Editing a minibinder against an RNA helicase

The target was an RNA helicase, possibly a single domain of it, with the sequence: MAGFAELGLSSWLVEQCRQLGLKQPTPVQLGCIPAILEGRDCLGCAKTGSGKTAAFVLPILQKLSEDPYGIFCLVLTPTRELAYQIAEQFRVLGKPLGLKDCIIVGGMDMVAQALELSRKPHVVIATPGRLADHLRSSNTFSIKKIRFLVMDEADRLLEQGCTDFTVDLEAILAAVPARRQTLLFSATLTTH

The starting design was a 64-residue minibinder: MSAPEMFRRLREEAERVGREIGLTPHEVEFIIAFIYLLDRLFGWDYDRLREALQAILEEKRRER

Computed backbone of the complex, before any changes:
């Protein structure tokens, strides 16, 4: 059974895993972490509780540590609650890097969010509709240099707004670089 | 193959197999939307998108 060190994670991340009680990689972590570290796109089939958030957070933090800049990573997720959960994992695991994240979800002030985006946080975690609103209304930030695009809980994103989601996704895709690493996590392809 | 033709073929297969296994029209539209998402995110060709469609349809068959 491979531990986190054996997946190609650097010693500082392996220590963060230990401190946070992450003892053994889950199946999705075993499958995805090495592939992501190698620079490959990833389609992770994973349900709630599978450890999928850490499966993308860990290798992204490692890549960020090698060439830190903002905005480096964009995560799209269906709900405010999931966005906060993802941001927390980035913060606690990425504490040694002084990780700066930005949560872009509805129910928060547009001007305040635009200011946060303009400060070039390392990671943006967003719901698609609110991020698309910012892209349509502002030129004070750029996602043209992201290295990672993550679509988390893609099946739920589609369920929430198949028609509106398509329009918002196209706005986002027009703004991200074509050459990037793309990760998608969804329960749709999970077997029982 | 053009993107419209590709998605016409994928839609026809999804609708046909969906009827065979008892999927609702809503479930079929969800599957088509997911395949569209894979294309927009990854830029896969027809054969790879069809493989994904077939994998999803097989999963739905097993859930029955």
């Amino acid at each position: 059974m491979a531990g986190f060190a054996e997946l190609g994670l650097s010693s500082w991340l392996v220590e963060q895993c230990r401190q946070l009680g992450l003892k053994q990689p889950t199946p999705v972590q075993l499958g995805c972490i090495p592939a992501i570290l190698e620079g490959r796109d990833c389609l992770g089939c994973a349900k709630t509780g599978s450890g999928k958030t850490a499966a993308f957070v860990l290798p992204i933090l490692q890549k960020l540590s090698e060439d830190p800049y903002g905005i480096f990573c964009l995560v799209l997720t269906p709900t405010r609650e999931l966005a906060y959960q993802i941001a927390e994992q980035f913060r606690v695991l990425g504490k040694p890097l002084g990780l700066k994240d930005c949560i872009i979800v509805g129910g928060m002030d547009m001007v305040a969010q635009a200011l946060e985006l303009s400060r070039k946080p390392h990671v943006v975690i967003a719901t698609p509709g609110r991020l698309a609103d910012h892209l349509r209304s502002s030129n004070t930030f750029s996602i043209k240099k992201i290295r990672f695009l993550v679509m988390d809980e893609a099946d739920r994103l589609l369920e929430q707004g198949c028609t509106d989601f398509t329009v918002d996704l196209e706005a986002i895709l027009a703004a991200v670089p074509a050459r990037r690493q793309t990760l998608l996590f969804s329960a749709t392809l999970t077997t029982h | 193959m053009s993107a419209p033709e590709m998605f016409r073929r994928l839609r026809e297969e999804a609708e046909r197999v969906g009827r065979e296994i008892g999927l609702t029209p809503h479930e079929v539209e969800f599957i088509i939307a997911f395949i569209y998402l894979l294309d927009r995110l990854f830029g896969w060709d027809y054969d790879r998108l069809r493989e994904a469609l077939q994998a999803i349809l097989e999963e739905k068959r097993r859930e029955r």

All structures, contacts and outcomes described here were predicted by a model, and none was measured in an experiment.

The first round put tyrosine in place of both Phe30 and Phe42, in the binder's second helix, and the variant ranked far worse than the starting design. Tyr30 stayed against the target's Leu158 and Glu159 but lost Asp155. Tyr42 still lay against the target's Asp41, Thr182 and Leu184 and added hydrogen bonding to the target backbone. Burying a hydroxyl may have cost more than this bonding repaid, although the two edits could not be separated.

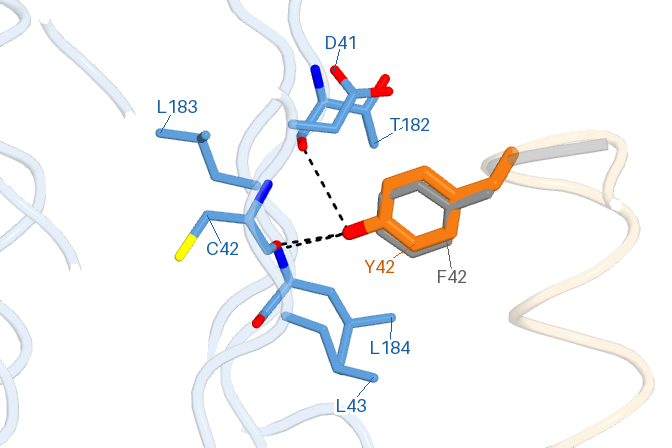
Tyrosine in place of Phe42 near the target's Asp41, Cys42, Thr182 and Leu184, with the old side chain gray, the new one orange and target residues blue. Throughout, dashed lines are the polar contacts of just the one model drawn; the text follows the consensus of the predictions, so the two can differ.

With histidine in place of Phe30, tryptophan in place of Leu37 and threonine in place of both Leu41 and Phe42, the second round ranked far worse. No reliable binding arrangement emerged. The binder's Leu37 and Leu41 had covered a hydrophobic patch around the target's Met151 and Leu184, which tryptophan may have crowded and threonine underfilled.

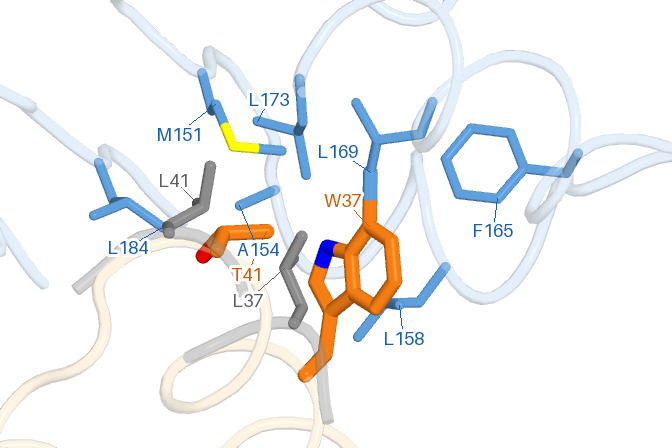
Tryptophan in place of Leu37 and threonine in place of Leu41, near the target's Met151, Leu158, Phe165 and Leu184.

The third round introduced phenylalanine in place of Ala33, tyrosine in place of both Arg40 and Phe42, and methionine in place of Leu41. It too ranked far worse, and the binder could not be placed with confidence. Among several possible causes was the removal of the salt bridge from Arg40 to the target's Glu170.

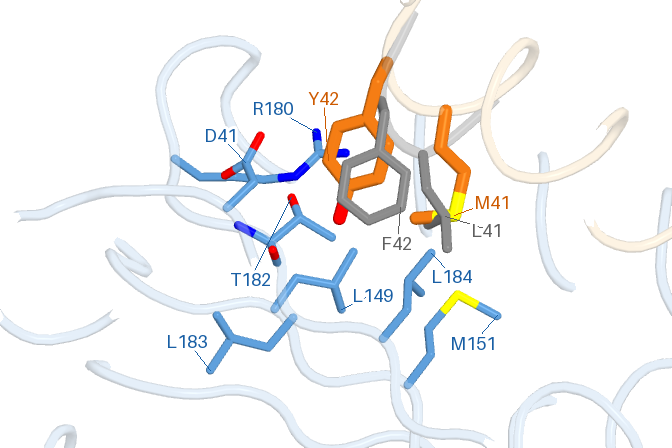
Methionine in place of Leu41 and tyrosine in place of Phe42, near the target's Asp41, Met151, Thr182 and Leu184.

Tyrosine in place of Asp39, in the second helix, and leucine in place of Ile56, in the third, made up the fourth round, which ranked better and became the current lead. Position 39 had no lasting target contact before or after, and Leu56 met the target's Thr188 and Leu189 as isoleucine had. Elsewhere, the binder's Ala33 reached the target's Cys162 and its Glu59 hydrogen-bonded to the backbone of Leu189, while its Leu37 lost Met151 and Leu158. This suggested a small reseating, attributable to neither edit alone.

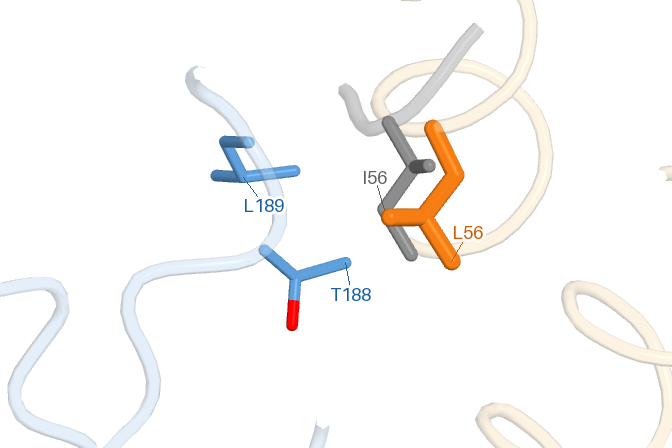
Leucine in place of Ile56, beside the target's Thr188 and Leu189.

In the fifth round, threonine in place of Glu27, phenylalanine in place of Arg40, tyrosine in place of Phe42 and isoleucine in place of Glu59 ranked far worse than the current lead. The binder's position was uncertain. The new side chains could supply neither the salt bridge to the target's Glu170 nor the hydrogen bond to its Leu189.

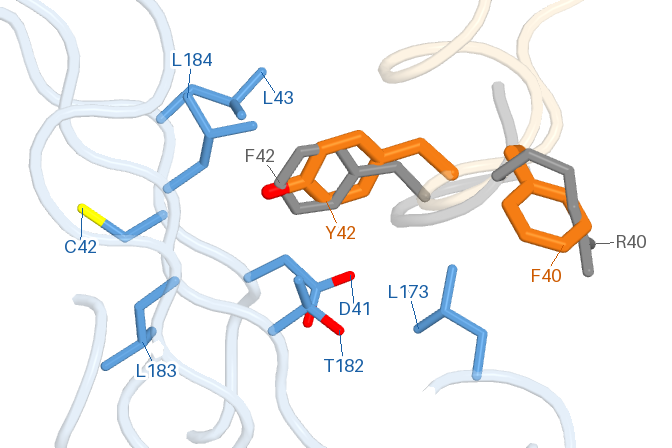
Tyrosine in place of Phe42 and phenylalanine in place of Arg40, near the target's Asp41, Leu173, Thr182 and Leu184.

The sixth round combined isoleucine in place of Tyr36, valine in place of Leu38, glutamate in place of Leu41 and leucine in place of Glu63. It ranked far worse, with no dependable model of the complex. Tyr36 had hydrogen-bonded to the target's Glu170, which isoleucine could not do, and a charge at position 41 probably suited the surface around the target's Met151 poorly.

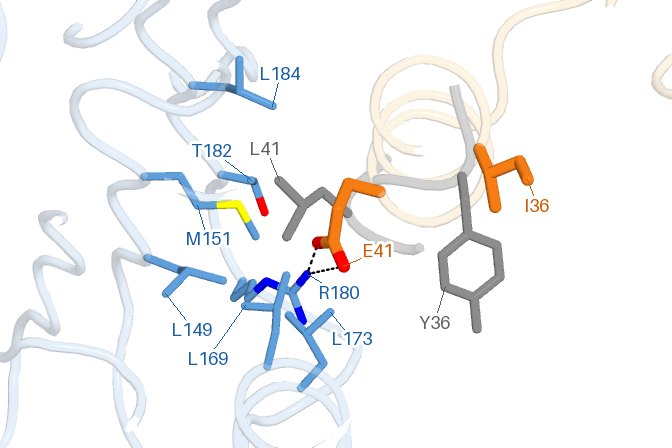
Glutamate in place of Leu41 and isoleucine in place of Tyr36, near the target's Met151, Leu169, Leu173 and Thr182.

Glutamine in place of Phe34, alanine in place of Leu37, tyrosine in place of Phe42 and phenylalanine in place of Glu63 left the seventh round ranking far worse. The binder again lacked a credible placement. Phe34 had rested on the target's Leu158, Ser186 and Thr188, and Leu37 on its Phe165, Leu169 and Leu184, so too little hydrophobic bulk may have remained.

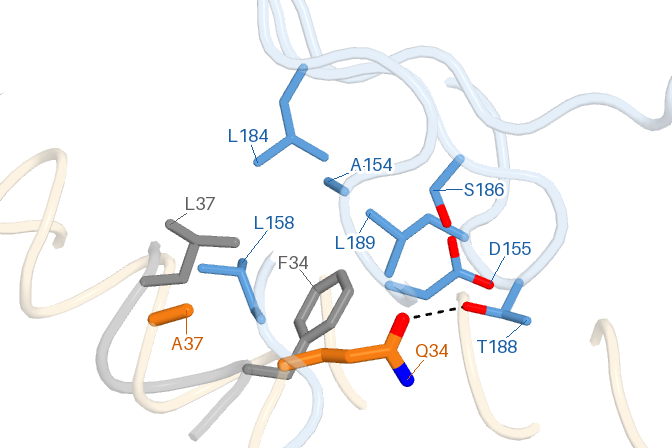
Glutamine in place of Phe34 and alanine in place of Leu37, near the target's Leu158, Leu184, Ser186 and Thr188.

The eighth round, with isoleucine in place of Ala33 and glutamine in place of Glu63, ranked worse. Position 63 stayed clear of the target. Ile33 kept the target's Cys162 and added Leu158, but the binder's Glu59 lost its hydrogen bond. The branched side chain may have nudged the binder from its seat.

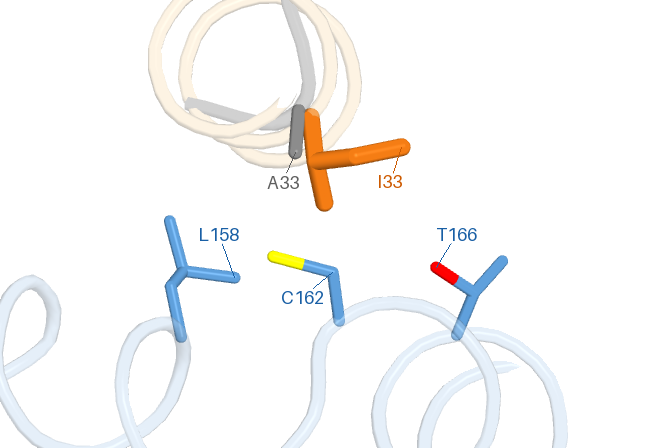
Isoleucine in place of Ala33, near the target's Leu158, Cys162 and Thr166.

For the ninth round the edits were proline in place of Phe30, leucine in place of Phe34, phenylalanine in place of Leu41 and aspartate in place of Glu59, and the result ranked far worse. Phe41 spread onto the target's Leu149, Leu169 and Leu173. However, Pro30 only grazed the target, Leu34 traded Ser186 and Thr188 for Leu189, and the shorter Asp59 lost contact. Proline may also have distorted the helix.

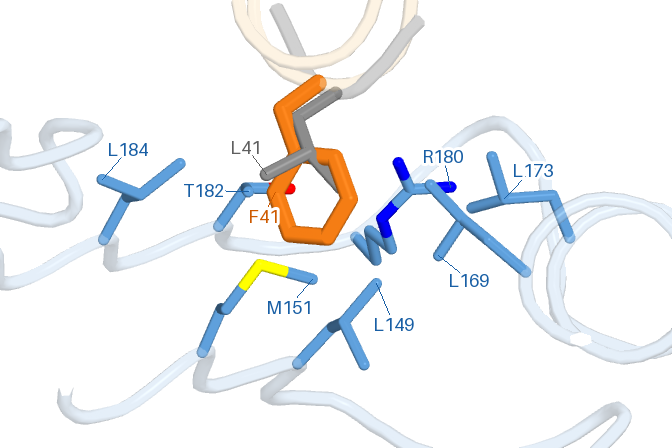
Phenylalanine in place of Leu41, near the target's Leu149, Met151, Leu169 and Leu173.

The tenth round paired tyrosine in place of Phe30 with histidine in place of Glu59 and ranked about level with the current lead, which was retained. Tyr30 preserved the contacts with the target's Asp155, Leu158 and Glu159, while His59 kept Thr188 without the bond to Leu189. That bond therefore seemed dispensable, and the tolerance of Tyr30 pointed to Tyr42 as the likelier problem in the first round.

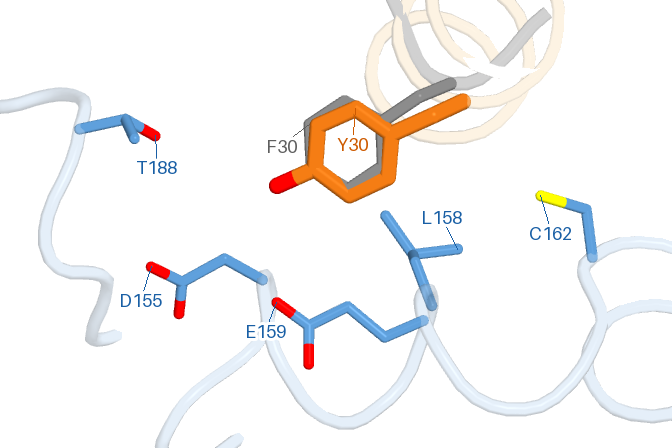
Tyrosine in place of Phe30, near the target's Asp155, Leu158 and Glu159.

The eleventh round brought tyrosine in place of Phe34, phenylalanine in place of Leu37, tryptophan in place of Phe42 and leucine in place of Glu63, and ranked far worse. Tyr34 gained a hydrogen bond to the target's Ser186 and Trp42 one to its Asp41, and Phe37 reached Met151, Ala154 and Leu158. Yet the binder's Ala33, Tyr36 and Glu59 each lost a contact, as though the larger rings had propped it away.

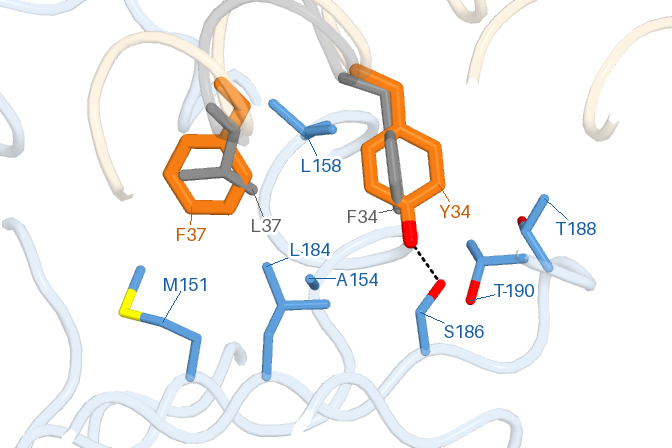
Phenylalanine in place of Leu37 and tyrosine in place of Phe34, near the target's Met151, Leu158, Leu184 and Ser186.

Tryptophan in place of Tyr36, glutamate in place of Leu37, aspartate in place of Leu38 and phenylalanine in place of Leu41 ranked far worse in the twelfth round. No trustworthy complex was obtained. Acidic side chains now occupied leucine positions facing the target's Phe165, Leu169 and Leu184, where burying charge was probably costly.

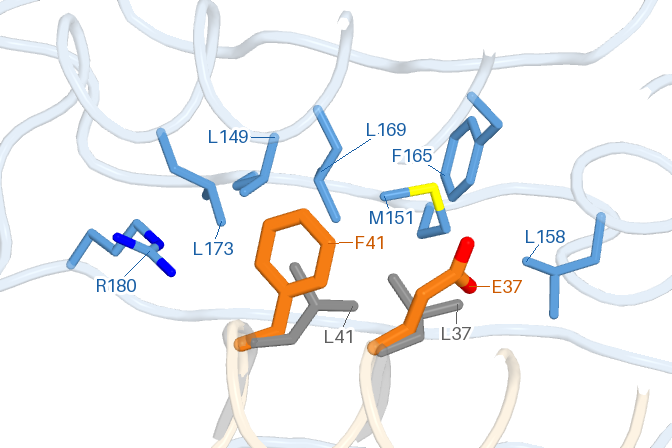
Phenylalanine in place of Leu41 and glutamate in place of Leu37, laid onto the earlier design's pose near the target's Met151, Phe165 and Leu169.

In the thirteenth round, aspartate in place of Glu27, valine in place of Ala33, leucine in place of Phe34 and histidine in place of Glu63 gave a design that ranked far worse. Positions 27 and 63 remained away from the target. Val33 added the target's Leu158, Leu34 again gave up Ser186 and Thr188, and the binder's Phe30 slipped off Glu159. Extra bulk at 33 and the missing ring at 34 were both plausible causes.

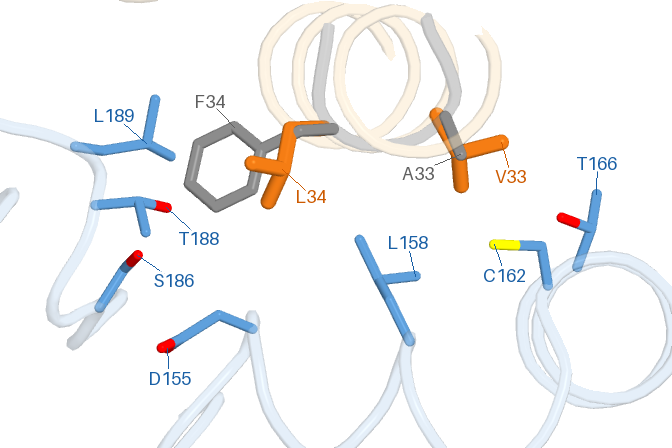
Leucine in place of Phe34 and valine in place of Ala33, near the target's Leu158, Cys162, Ser186 and Thr188.

The fourteenth round introduced arginine in place of His26, valine in place of Leu37, isoleucine in place of Ala55 and glutamine in place of Arg64. It ranked better and took over as the current lead. Arg26, in the second helix, and Ile55, in the third, engaged the target from previously idle positions, the former hydrogen-bonding to the backbone of Glu159 and the latter touching Leu189. Val37 gave up the target's Leu184 but added Met151 and Leu158 to Phe165 and Leu169, and the binder's Leu41 reached Leu173. The terminal Gln64 made no contact. Compact valine may have let the helix settle closer, but no edit was tested alone.

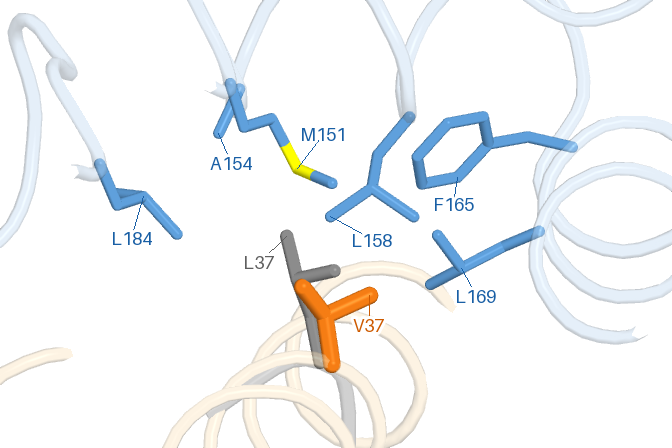
Valine in place of Leu37, near the target's Met151, Leu158, Phe165 and Leu169.

With asparagine in place of Arg40 and methionine in place of Leu41, the fifteenth round ranked worse. Met41 exchanged the target's Leu173 for Leu149 and made a backbone hydrogen bond to Arg180. These changes apparently did not offset the loss of the salt bridge to the target's Glu170, beyond the short, neutral Asn40, or of the binder's Arg26 hydrogen bond.

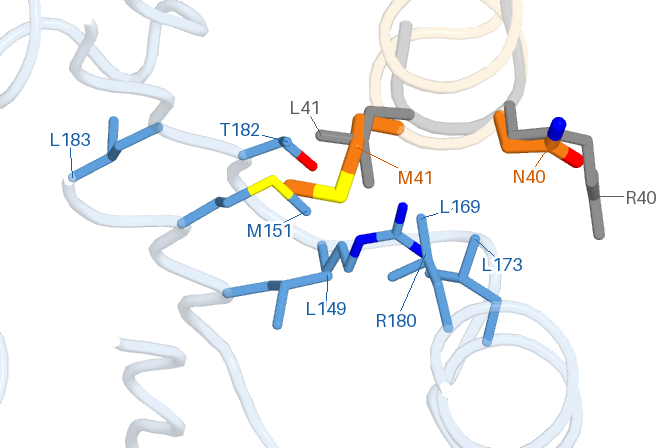
Methionine in place of Leu41 and asparagine in place of Arg40, near the target's Leu149, Met151, Leu173 and Arg180.

Methionine in place of Phe7, in the first helix, and arginine in place of Gln54, in the third, left the ranking essentially unchanged in the sixteenth round, and neither was kept. Neither position engaged the target before or after, which probably explained the indifference, although the binder's Val37 lost the target's Leu158.

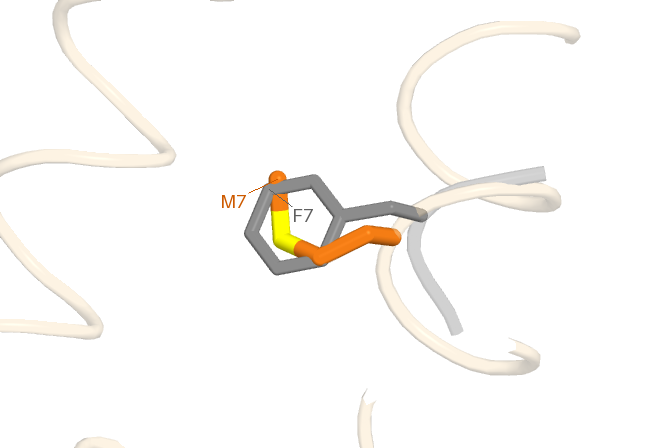
Methionine in place of Phe7, with no target residue close enough to be drawn.

The seventeenth round tested lysine in place of Ala33, glutamine in place of Arg40, methionine in place of Phe42 and leucine in place of Glu59, and ranked far worse. Lys33 lost the target's Cys162, Gln40 the salt bridge to Glu170, Met42 the contact with Leu184 and Leu59 the bond to Leu189. The interface seemed to have loosened along its length.

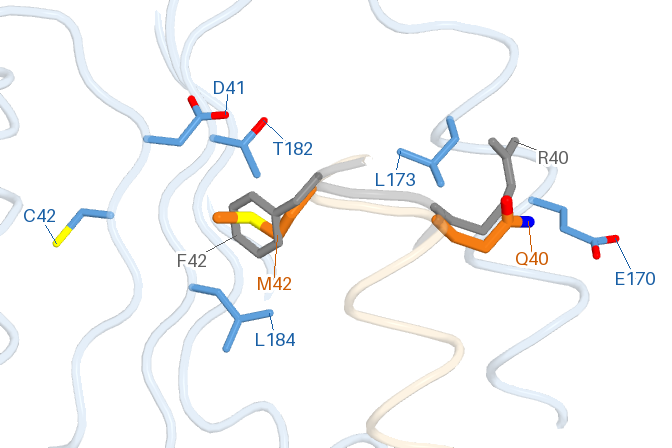
Methionine in place of Phe42 and glutamine in place of Arg40, near the target's Asp41, Glu170, Leu173 and Leu184.

Lysine in place of Phe30, leucine in place of Tyr36, methionine in place of Arg40 and tyrosine in place of Phe42 ranked far worse in the eighteenth round. The binder sat differently, with Met40 on the target's Met151 and Leu184, Tyr42 off the target and Lys30 in a salt bridge with Glu159. Without the polar links from positions 36 and 40 to the target's Glu170, the helix may have lost its register.

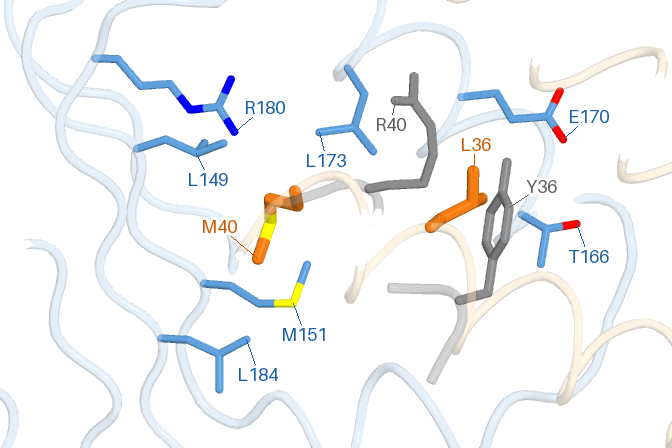
Methionine in place of Arg40 and leucine in place of Tyr36, near the target's Met151, Thr166, Glu170 and Leu173.

The best design overall came from the fourteenth round and carried Arg26, Val37, Tyr39, Ile55, Leu56 and Gln64. It ranked far better than the start and had a confidently predicted interface. Its sequence was: MSAPEMFRRLREEAERVGREIGLTPREVEFIIAFIYVLYRLFGWDYDRLREALQILLEEKRREQ

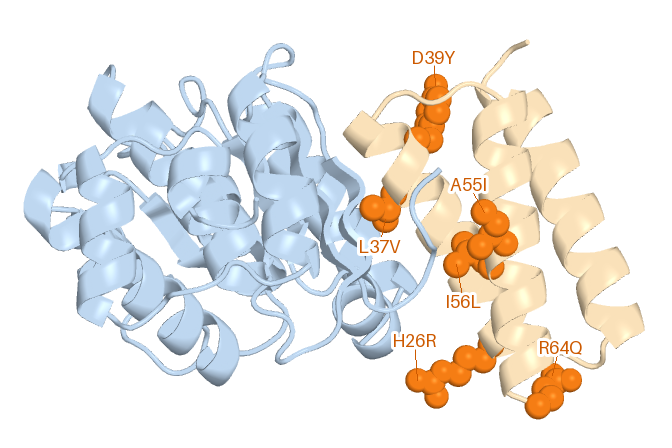
The whole final complex, with the target pale blue, the binder pale orange and side chains that differ from the start as orange spheres.

The predictions favored a binder whose second helix laid a hydrophobic face across the target's Met151, Leu158, Phe165, Leu169 and Leu184. On the binder, this meant an aromatic ring at 30, phenylalanine at 34 and 42, a small residue at 33 and medium aliphatic side chains at 37 and 41. Around that core they favored Tyr36 and Arg40 bonded to the target's Glu170, Arg26 reaching the backbone of its Glu159, and Ile55 and Leu56 covering its Leu189. Because edits came in groups, these preferences remained inferences. The changes to avoid were charge or larger rings in the core, bulk at 33, tyrosine at 42 and loss of the partners of the target's Glu170, even when such changes brought new contacts.